A phenylalanine on one of the target's strands lies at the middle of this site, offering a binder both an aromatic ring to cover and a backbone to hydrogen-bond with. The target is the autoproteolytic subunit of translesion error-prone DNA polymerase V from the PVC group of bacteria. Every structure and binding outcome here is computed, not measured by experiment.

Target sequence: MAGGKEFERFGHKPQKKHVVLAAGSVQAGFPSPAQDYLESPLNLNDLLIPRPAATFFIRAAGDSMLEAGICDGDILVVDRSLDGKDGNVVIAVVNNEFTVKILSKTKSVVKLKPANPKYKPIELHGDEECRLWGVVTAVIHCLPH

Starting minibinder, 77 residues: GPATREELEAIIDELYEDEPEEGKAELKEALLELAEKSPVVAEVLQRNFQRMKEAKEKGGSDLPPFPPAAAFALANQ

Folding the sequences together gives this model.
């Protein structure tokens, strides 16, 4: 095929590991047979970090995003190659300060909404003082062990 | 060859130097543990480190290349 491989691959690609995806859910308080969940190989790297060159790990601080499932101390997986869509959790720069919020976009109004009723949305009017830094695509909440 | 644990620790220390001391050790340990188990996580950290070094050599943009954790805590400001 002509020309479709113009992008030079990064150096040596190590073989990726696979993890078996559980195909169902686990109910709290009830045992579930593990056999019922084994369907197909899953490469968590491909699922969670499809673009490593555009990916950053950022710690969440505070509680403004609790209702989005983001707790203080969580690790945010952030992809800077994405443009951001209505409903995405984003990292934005507003008046030279970084923030983590839900992007709300309509035809003429952009808002940055917290996921916690204790906090107020930040309303934007298309001013140059707001920049999308990246889109949060996953949250890693590390449990003690 | 793959980065050693000591190399990953140094990378993480530099990448998150501006983090508040509260919680920094937990962040570092979580990232180190993830990077030891996942080559892709290690790759992300190494690439971020390389980008941080390149940004310093070229002179920065108006925005930092890597936001500090405090920027995410609107409730604490």

The binder's helices surround that ring, the target's Phe57, while its tail reaches toward the target's Phe98. Each step makes swaps in the binder and is judged against the best design so far, which carries on unless replaced.

Problem: What happens if we change valine 41 to tyrosine and alanine 75 to leucine?

Solution: The design ranks worse, with no reliable placement. Binder Val41 sat against target Phe57, where tyrosine may be too bulky, although the swap at Ala75, which grazed target Tyr119, could also matter.

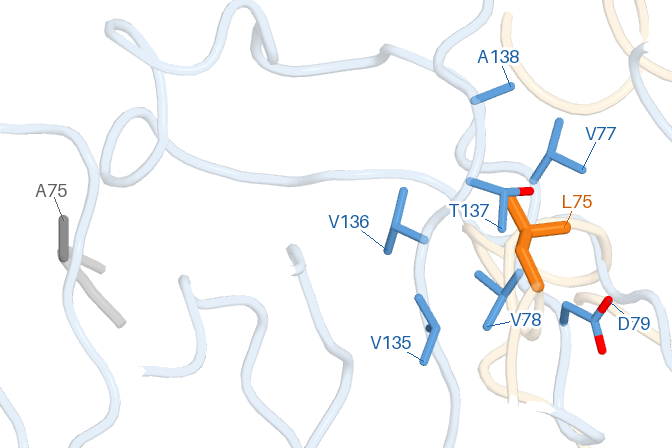
Alanine 75 to leucine on the earlier pose near target Val77 and Val135, with the old side chain gray, the new orange and the target blue. These views use one predicted model apiece and draw its polar contacts as dashes; the text goes by what most predictions agree on, which may be fewer bonds.

Problem: How about glutamate 22 to lysine with serine 38 to isoleucine?

Solution: The modelled interaction gets far stronger, and both swaps stay. Yet binder residue 22 gives up a backbone hydrogen bond to target Arg59, and residue 38 a hydrogen bond to target Asn45, leaving only glancing touches. The contacts do not explain the gain.

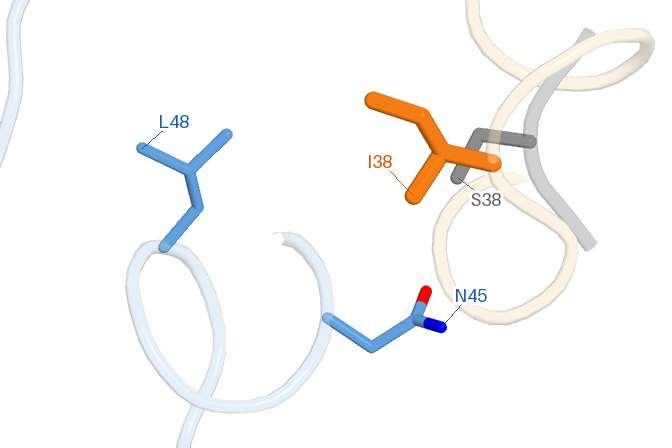
Serine 38 to isoleucine, beside target Asn45 and Leu48.

Problem: What follows from leucine 27 to phenylalanine and lysine 37 to tryptophan?

Solution: This is a better predicted binder, and we keep it. Binder Phe27 retains leucine's contacts with target Arg59 and Ile75 and adds Ile58, while the previously unengaged position 37 meets target Lys13 and Pro14. The pose shifts, settling binder Ile38 against target Leu44 and Asn45. Extra buried nonpolar surface plausibly helps.

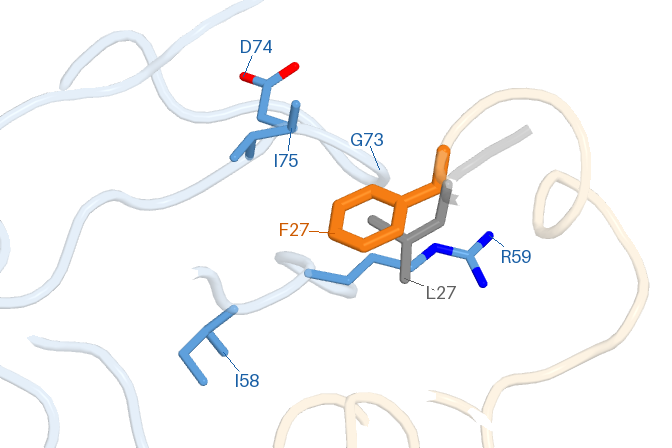
Leucine 27 to phenylalanine, among target Ile58, Arg59 and Ile75.

Problem: Where do leucine 31 to methionine and arginine 47 to leucine take us?

Solution: The ranking holds about level, so neither stays. Methionine covers target Phe57 and Ile75 as leucine did. Binder Leu47 adds target Pro52 to the existing Ala53 contact, while gains and losses elsewhere may cancel.

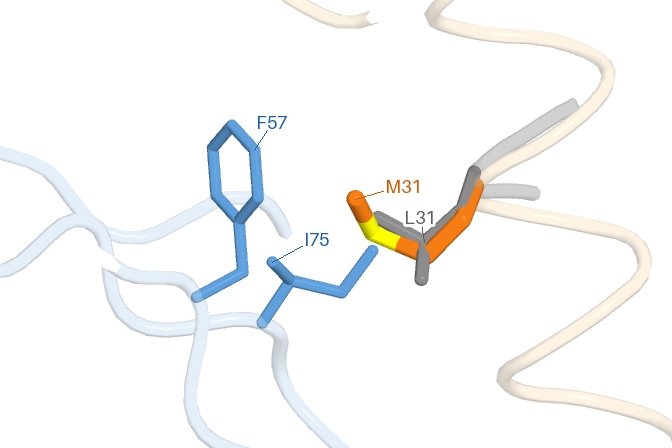
Leucine 31 to methionine, by target Phe57 and Ile75.

Problem: What about glutamate 36 to arginine, glutamate 43 to aspartate and leucine 45 to glutamate?

Solution: Predicted binding is essentially unchanged. In a shifted pose, binder residue 36 gains a backbone hydrogen bond to target Lys17, residue 43 remains peripheral, and Glu45 still meets target Phe57, perhaps through its methylene groups.

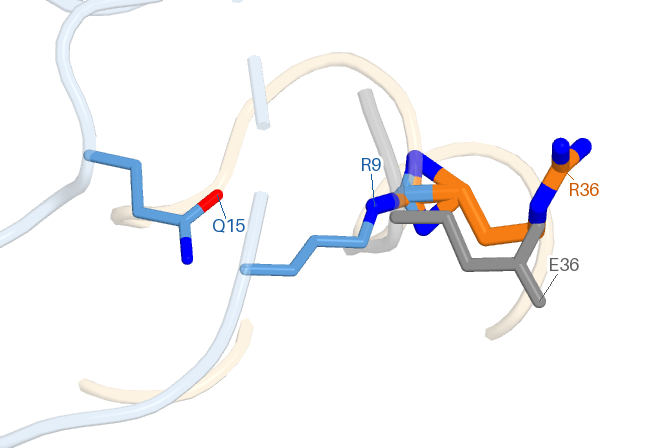
Glutamate 36 to arginine, near target Arg9 and Gln15.

Problem: Suppose we change valine 44 to leucine and asparagine 76 to glycine?

Solution: The result ranks far worse and cannot be placed with confidence. Binder Val44 nestled among target Ile49, Pro52, Thr55 and Phe57, possibly too snug a space for leucine. Binder Asn76 only brushed the target, but its swap may contribute.

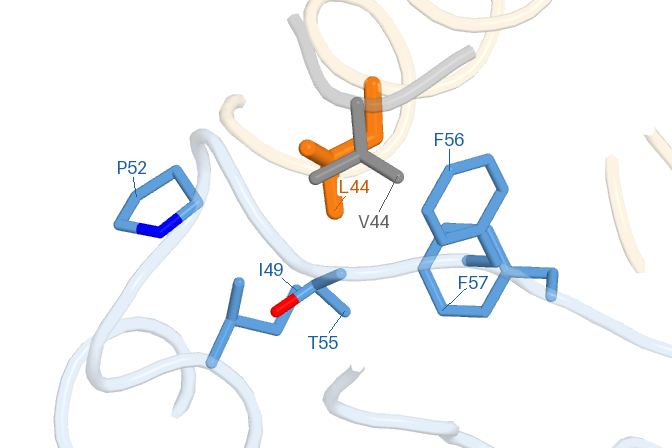
Valine 44 to leucine, among target Ile49, Pro52, Thr55 and Phe57.

Problem: What do glutamate 43 to serine and proline 64 to valine do?

Solution: The rank hardly moves. Binder residue 43 loses a faint touch on target Pro52, and residue 64 leaves target Phe98 to skim Arg80 and Trp133. Those old contacts seem dispensable.

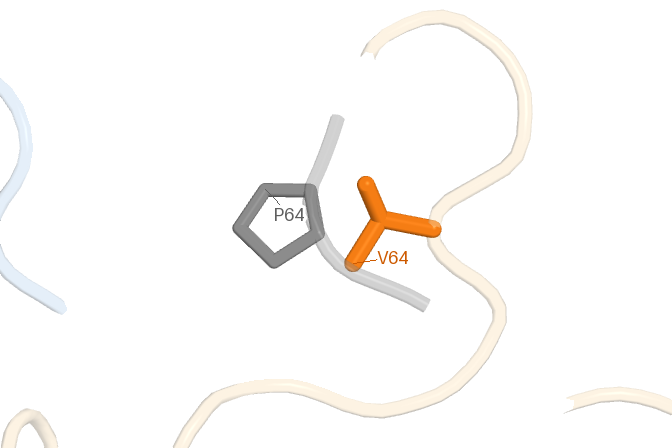
Proline 64 to valine, with the old binder on the new pose and no target residue close enough to draw.

Problem: How do aspartate 62 to tryptophan and asparagine 76 to valine fare?

Solution: They give a much poorer predicted binder of uncertain placement. Binder Asp62 merely grazed target Arg131, and Asn76 target Thr99, Lys101 and Tyr119. Such light contacts leave the drop unexplained.

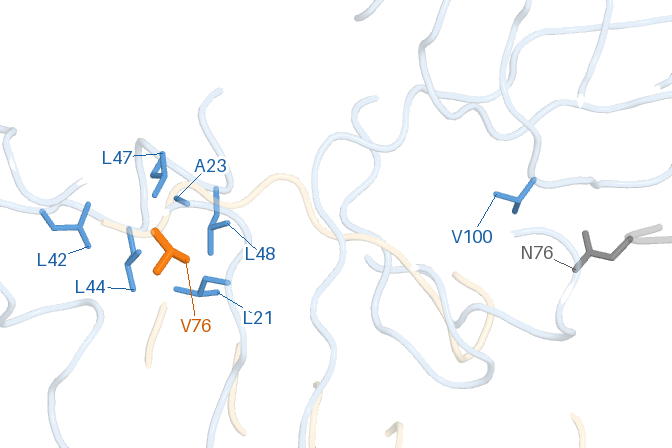
Asparagine 76 to valine on the earlier pose, near target Leu21, Leu44 and Val100.

Problem: What comes of tryptophan 37 to proline with proline 39 to glutamate?

Solution: The modelled interaction gets much weaker, and no dependable pose emerges. The ring that met target Lys13 and Pro14 is gone, as is a proline skimming target Asn45. Moving a proline may also distort the junction between the binder's second and third helices.

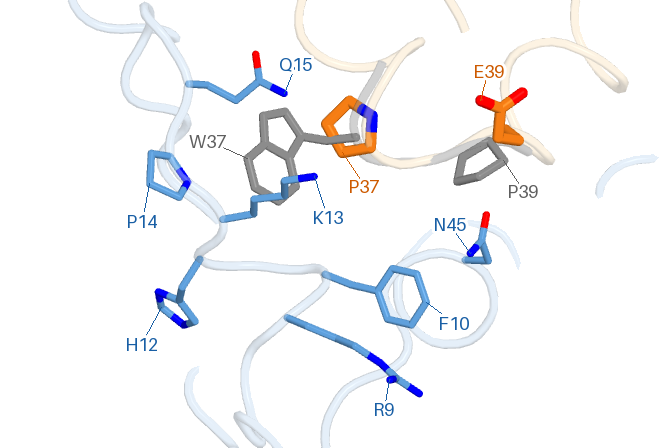
Tryptophan 37 to proline and proline 39 to glutamate on the earlier pose, near target Lys13, Pro14 and Asn45.

Problem: And arginine 47 to isoleucine with alanine 75 to tyrosine?

Solution: The pair is computed to be strongly unfavorable, with the docking unresolved. Binder Arg47 lay against target Ala53, while Ala75 had no lasting partner. Leucine was tolerated at 47, so lost charge alone seems an unlikely cause.

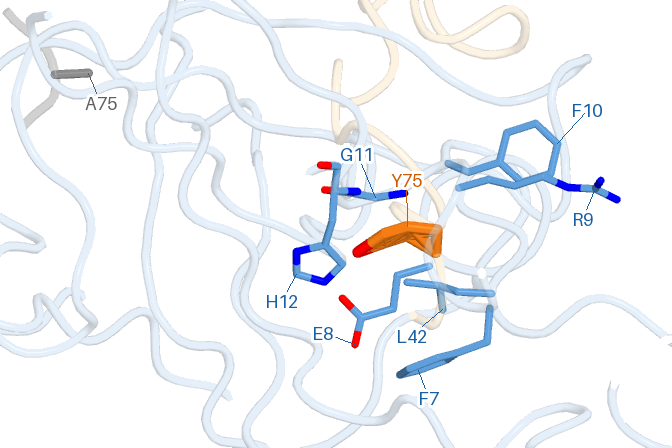
Alanine 75 to tyrosine on the earlier pose, near target Phe7 and Phe10.

Problem: What if tryptophan 37 to proline accompanies asparagine 48 to alanine?

Solution: The rank falls steeply, and the pose is doubtful. Binder Trp37 met target Lys13 and Pro14, and Asn48 leaned on target Phe56. Either shortened side chain could be responsible.

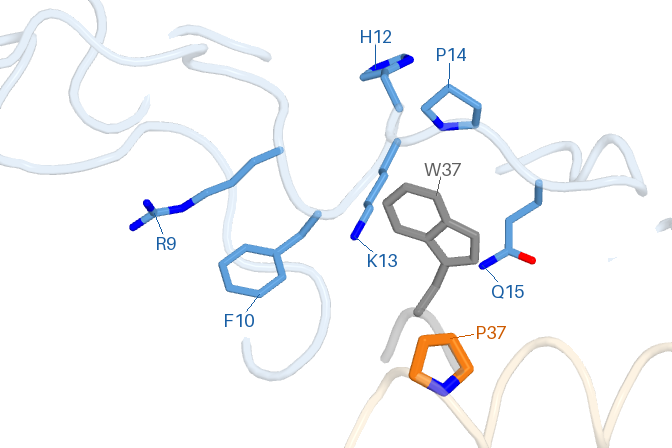
Tryptophan 37 to proline on the earlier pose, beside target Lys13 and Pro14.

Problem: What results from alanine 30 to tryptophan and alanine 73 to valine?

Solution: The design ranks far worse. Binder residue 30 keeps target Cys142 and adds Ile75, while residue 73 still just skims target Ala61. Crowding is possible, but the contacts show no clear cause.

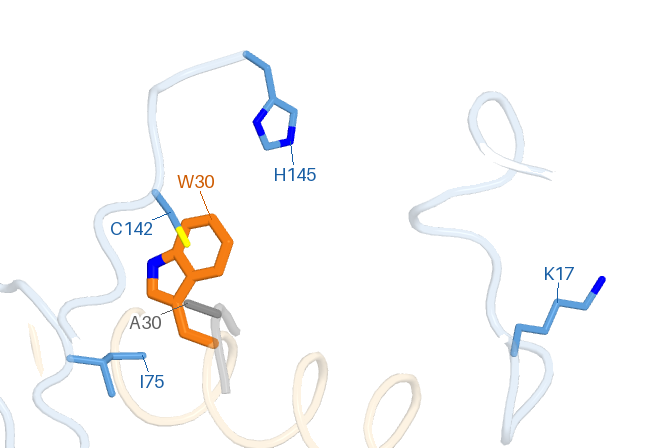
Alanine 30 to tryptophan, near target Ile75 and Cys142.

Problem: How about glycine 23 to tryptophan, asparagine 48 to isoleucine and proline 64 to phenylalanine?

Solution: Predicted binding weakens sharply, leaving no trustworthy arrangement. The original residues lay by target Arg59, Phe56 and Phe98, respectively. Binder Asn48 can also hydrogen-bond to the target's backbone, which neither isoleucine's side chain nor alanine's can do, though the blame cannot be divided.

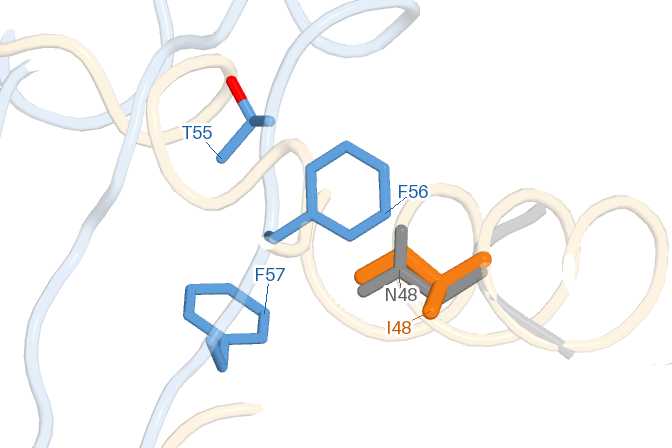
Asparagine 48 to isoleucine on the earlier pose, by target Thr55, Phe56 and Phe57.

Problem: What do we get from arginine 47 to glutamine and proline 65 to leucine?

Solution: We get a far poorer predicted binder with no settled position. Binder Arg47 touched target Ala53, and Pro65 brushed target Phe56 and Trp133. Losing the proline may loosen the tail.

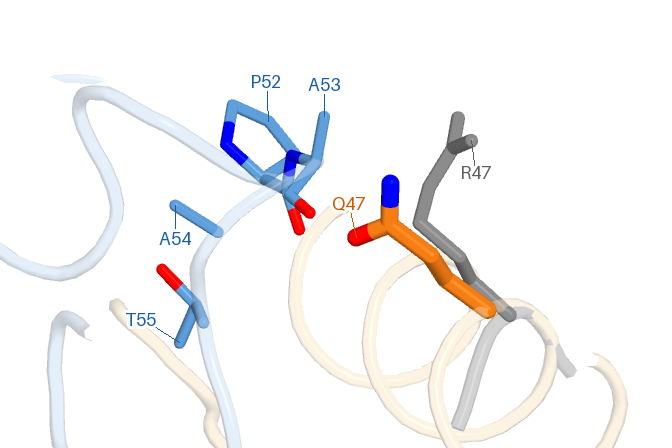
Arginine 47 to glutamine on the earlier pose, near target Pro52 and Ala53.

Problem: How does leucine 34 to glycine combine with tryptophan 37 to proline?

Solution: The combination is computed to be very unfavorable, its placement unclear. It removes the side chains covering target Ile140, Lys13 and Pro14, and both replacements tend to destabilize helices.

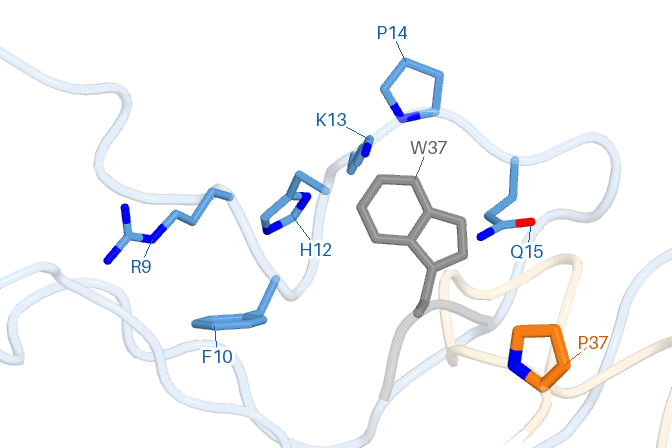
Tryptophan 37 to proline on the earlier pose, near target His12, Lys13 and Pro14.

Problem: What about glutamate 33 to histidine and alanine 69 to aspartate?

Solution: The design ranks about the same. The pose shifts, and these positions let go of target His145 and Arg59. Binder Phe72 also leaves target Ile58 and Ile91, apparently at little cost.

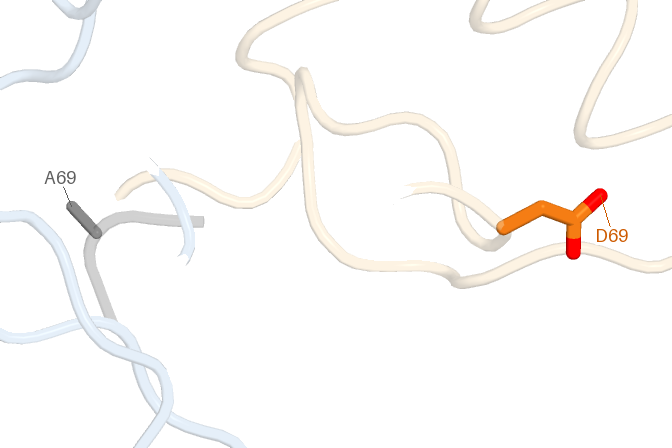
Alanine 69 to aspartate, with the old binder on the new pose and no target residue within drawing range.

Problem: Suppose we take leucine 34 to glutamine, proline 64 to arginine and phenylalanine 72 to aspartate?

Solution: The modelled interaction gets far weaker, with no credible pose. Binder Leu34 covered target Ile140, Pro64 met target Phe98, and Phe72 lay among target Ile58, Ile91 and Phe98 through Val100. Making all three polar together may cost too much.

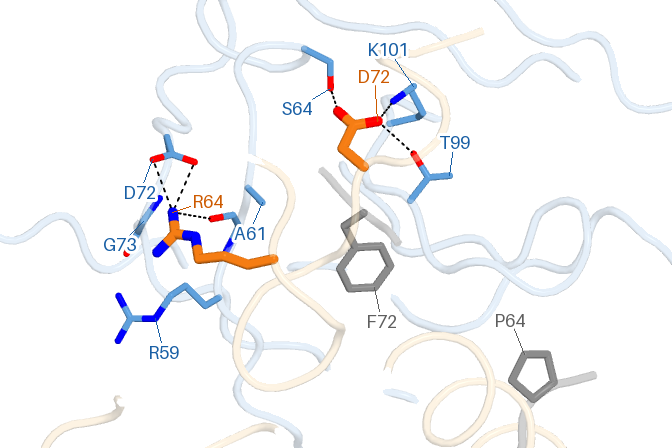
Phenylalanine 72 to aspartate and proline 64 to arginine, with target Arg59, Asp72 and Thr99.

Problem: What follows from glycine 23 to glutamate, phenylalanine 66 to tyrosine and phenylalanine 72 to lysine?

Solution: The design ranks better and becomes the best design so far. In a shifted pose, binder Glu23 rests against the oppositely charged target Arg59, which glycine only grazed. Binder Tyr66 keeps target Phe56 and trades Ile58 for a hydrogen bond to Phe57's backbone. Binder residue 72 exchanges its nonpolar contacts for a backbone hydrogen bond to target Thr99. These polar pairings may explain the gain, but none is isolated.

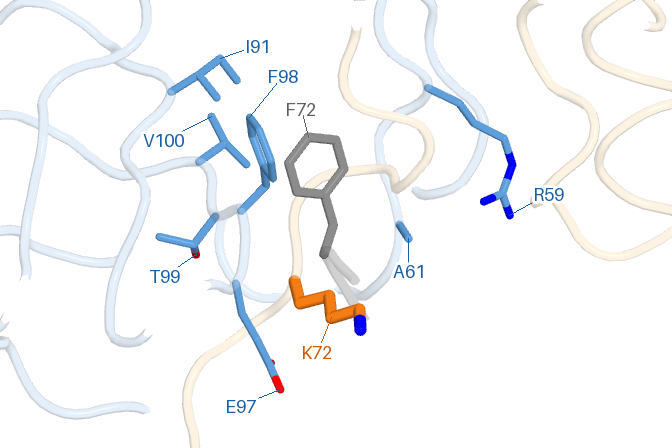
Phenylalanine 72 to lysine, near target Glu97, Phe98 and Thr99.

Problem: What happens with leucine 63 to alanine and alanine 71 to arginine?

Solution: Predicted binding stays about level, so neither is kept. Binder residue 63 loses a slight touch on target Arg131. As the pose shifts, residue 71 gives up backbone hydrogen bonds to target Arg59 and Ala61 and contacts with Thr99 and Val100, suggesting an adaptable tail.

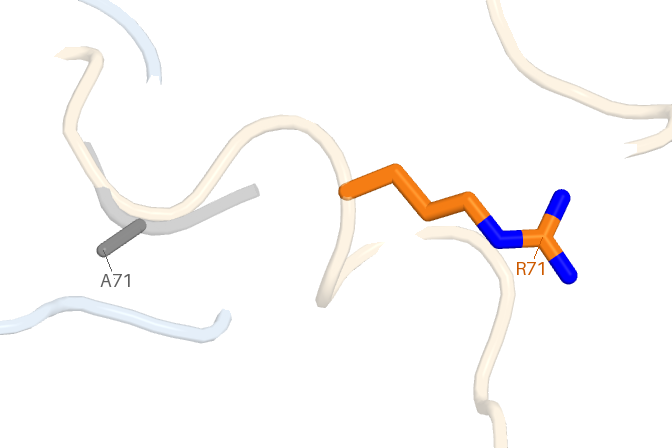
Alanine 71 to arginine, with the old binder on the new pose and no target residue near enough to show.

The overall best carries binder Lys22, Glu23, Phe27, Trp37, Ile38, Tyr66 and Lys72. It ranks far better than the start, and its interface is confidently predicted.

Final sequence: GPATREELEAIIDELYEDEPEKEKAEFKEALLELAEWIPVVAEVLQRNFQRMKEAKEKGGSDLPPYPPAAAKALANQ

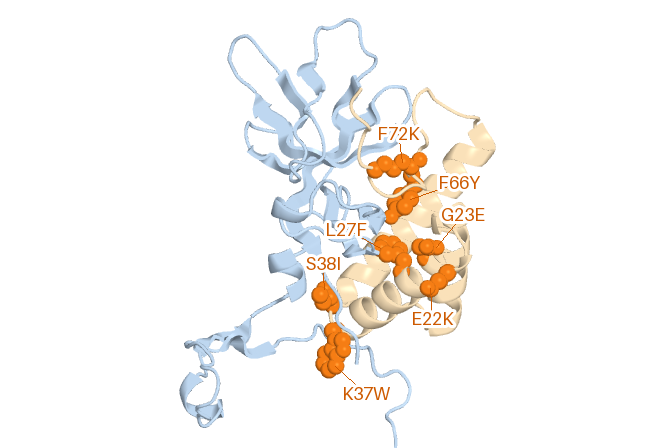
The final complex, target pale blue and binder pale orange, with changed side chains as orange spheres.

So what does this target want? The predictions favor nonpolar cover for its Phe57, Ile75 and Ile140, supplied by binder Phe27, Leu31, Leu34, Val41 and Val44, with Ile38 against target Leu44. They favor hydrogen-bonding side chains along the target's backbone: binder Tyr16 and Tyr66 at Phe57, Asn48 at Thr55 and Arg51 at Ala53. Target Arg59 suits acidic neighbors, binder Glu19 in a salt bridge and Glu23 alongside, while the binder's tail follows target Thr99 through backbone contacts. The predictions discourage larger residues at binder positions 30, 41 and 44, proline at 37, and replacing Leu34 or Asn48, although each warning comes from swaps made in combination.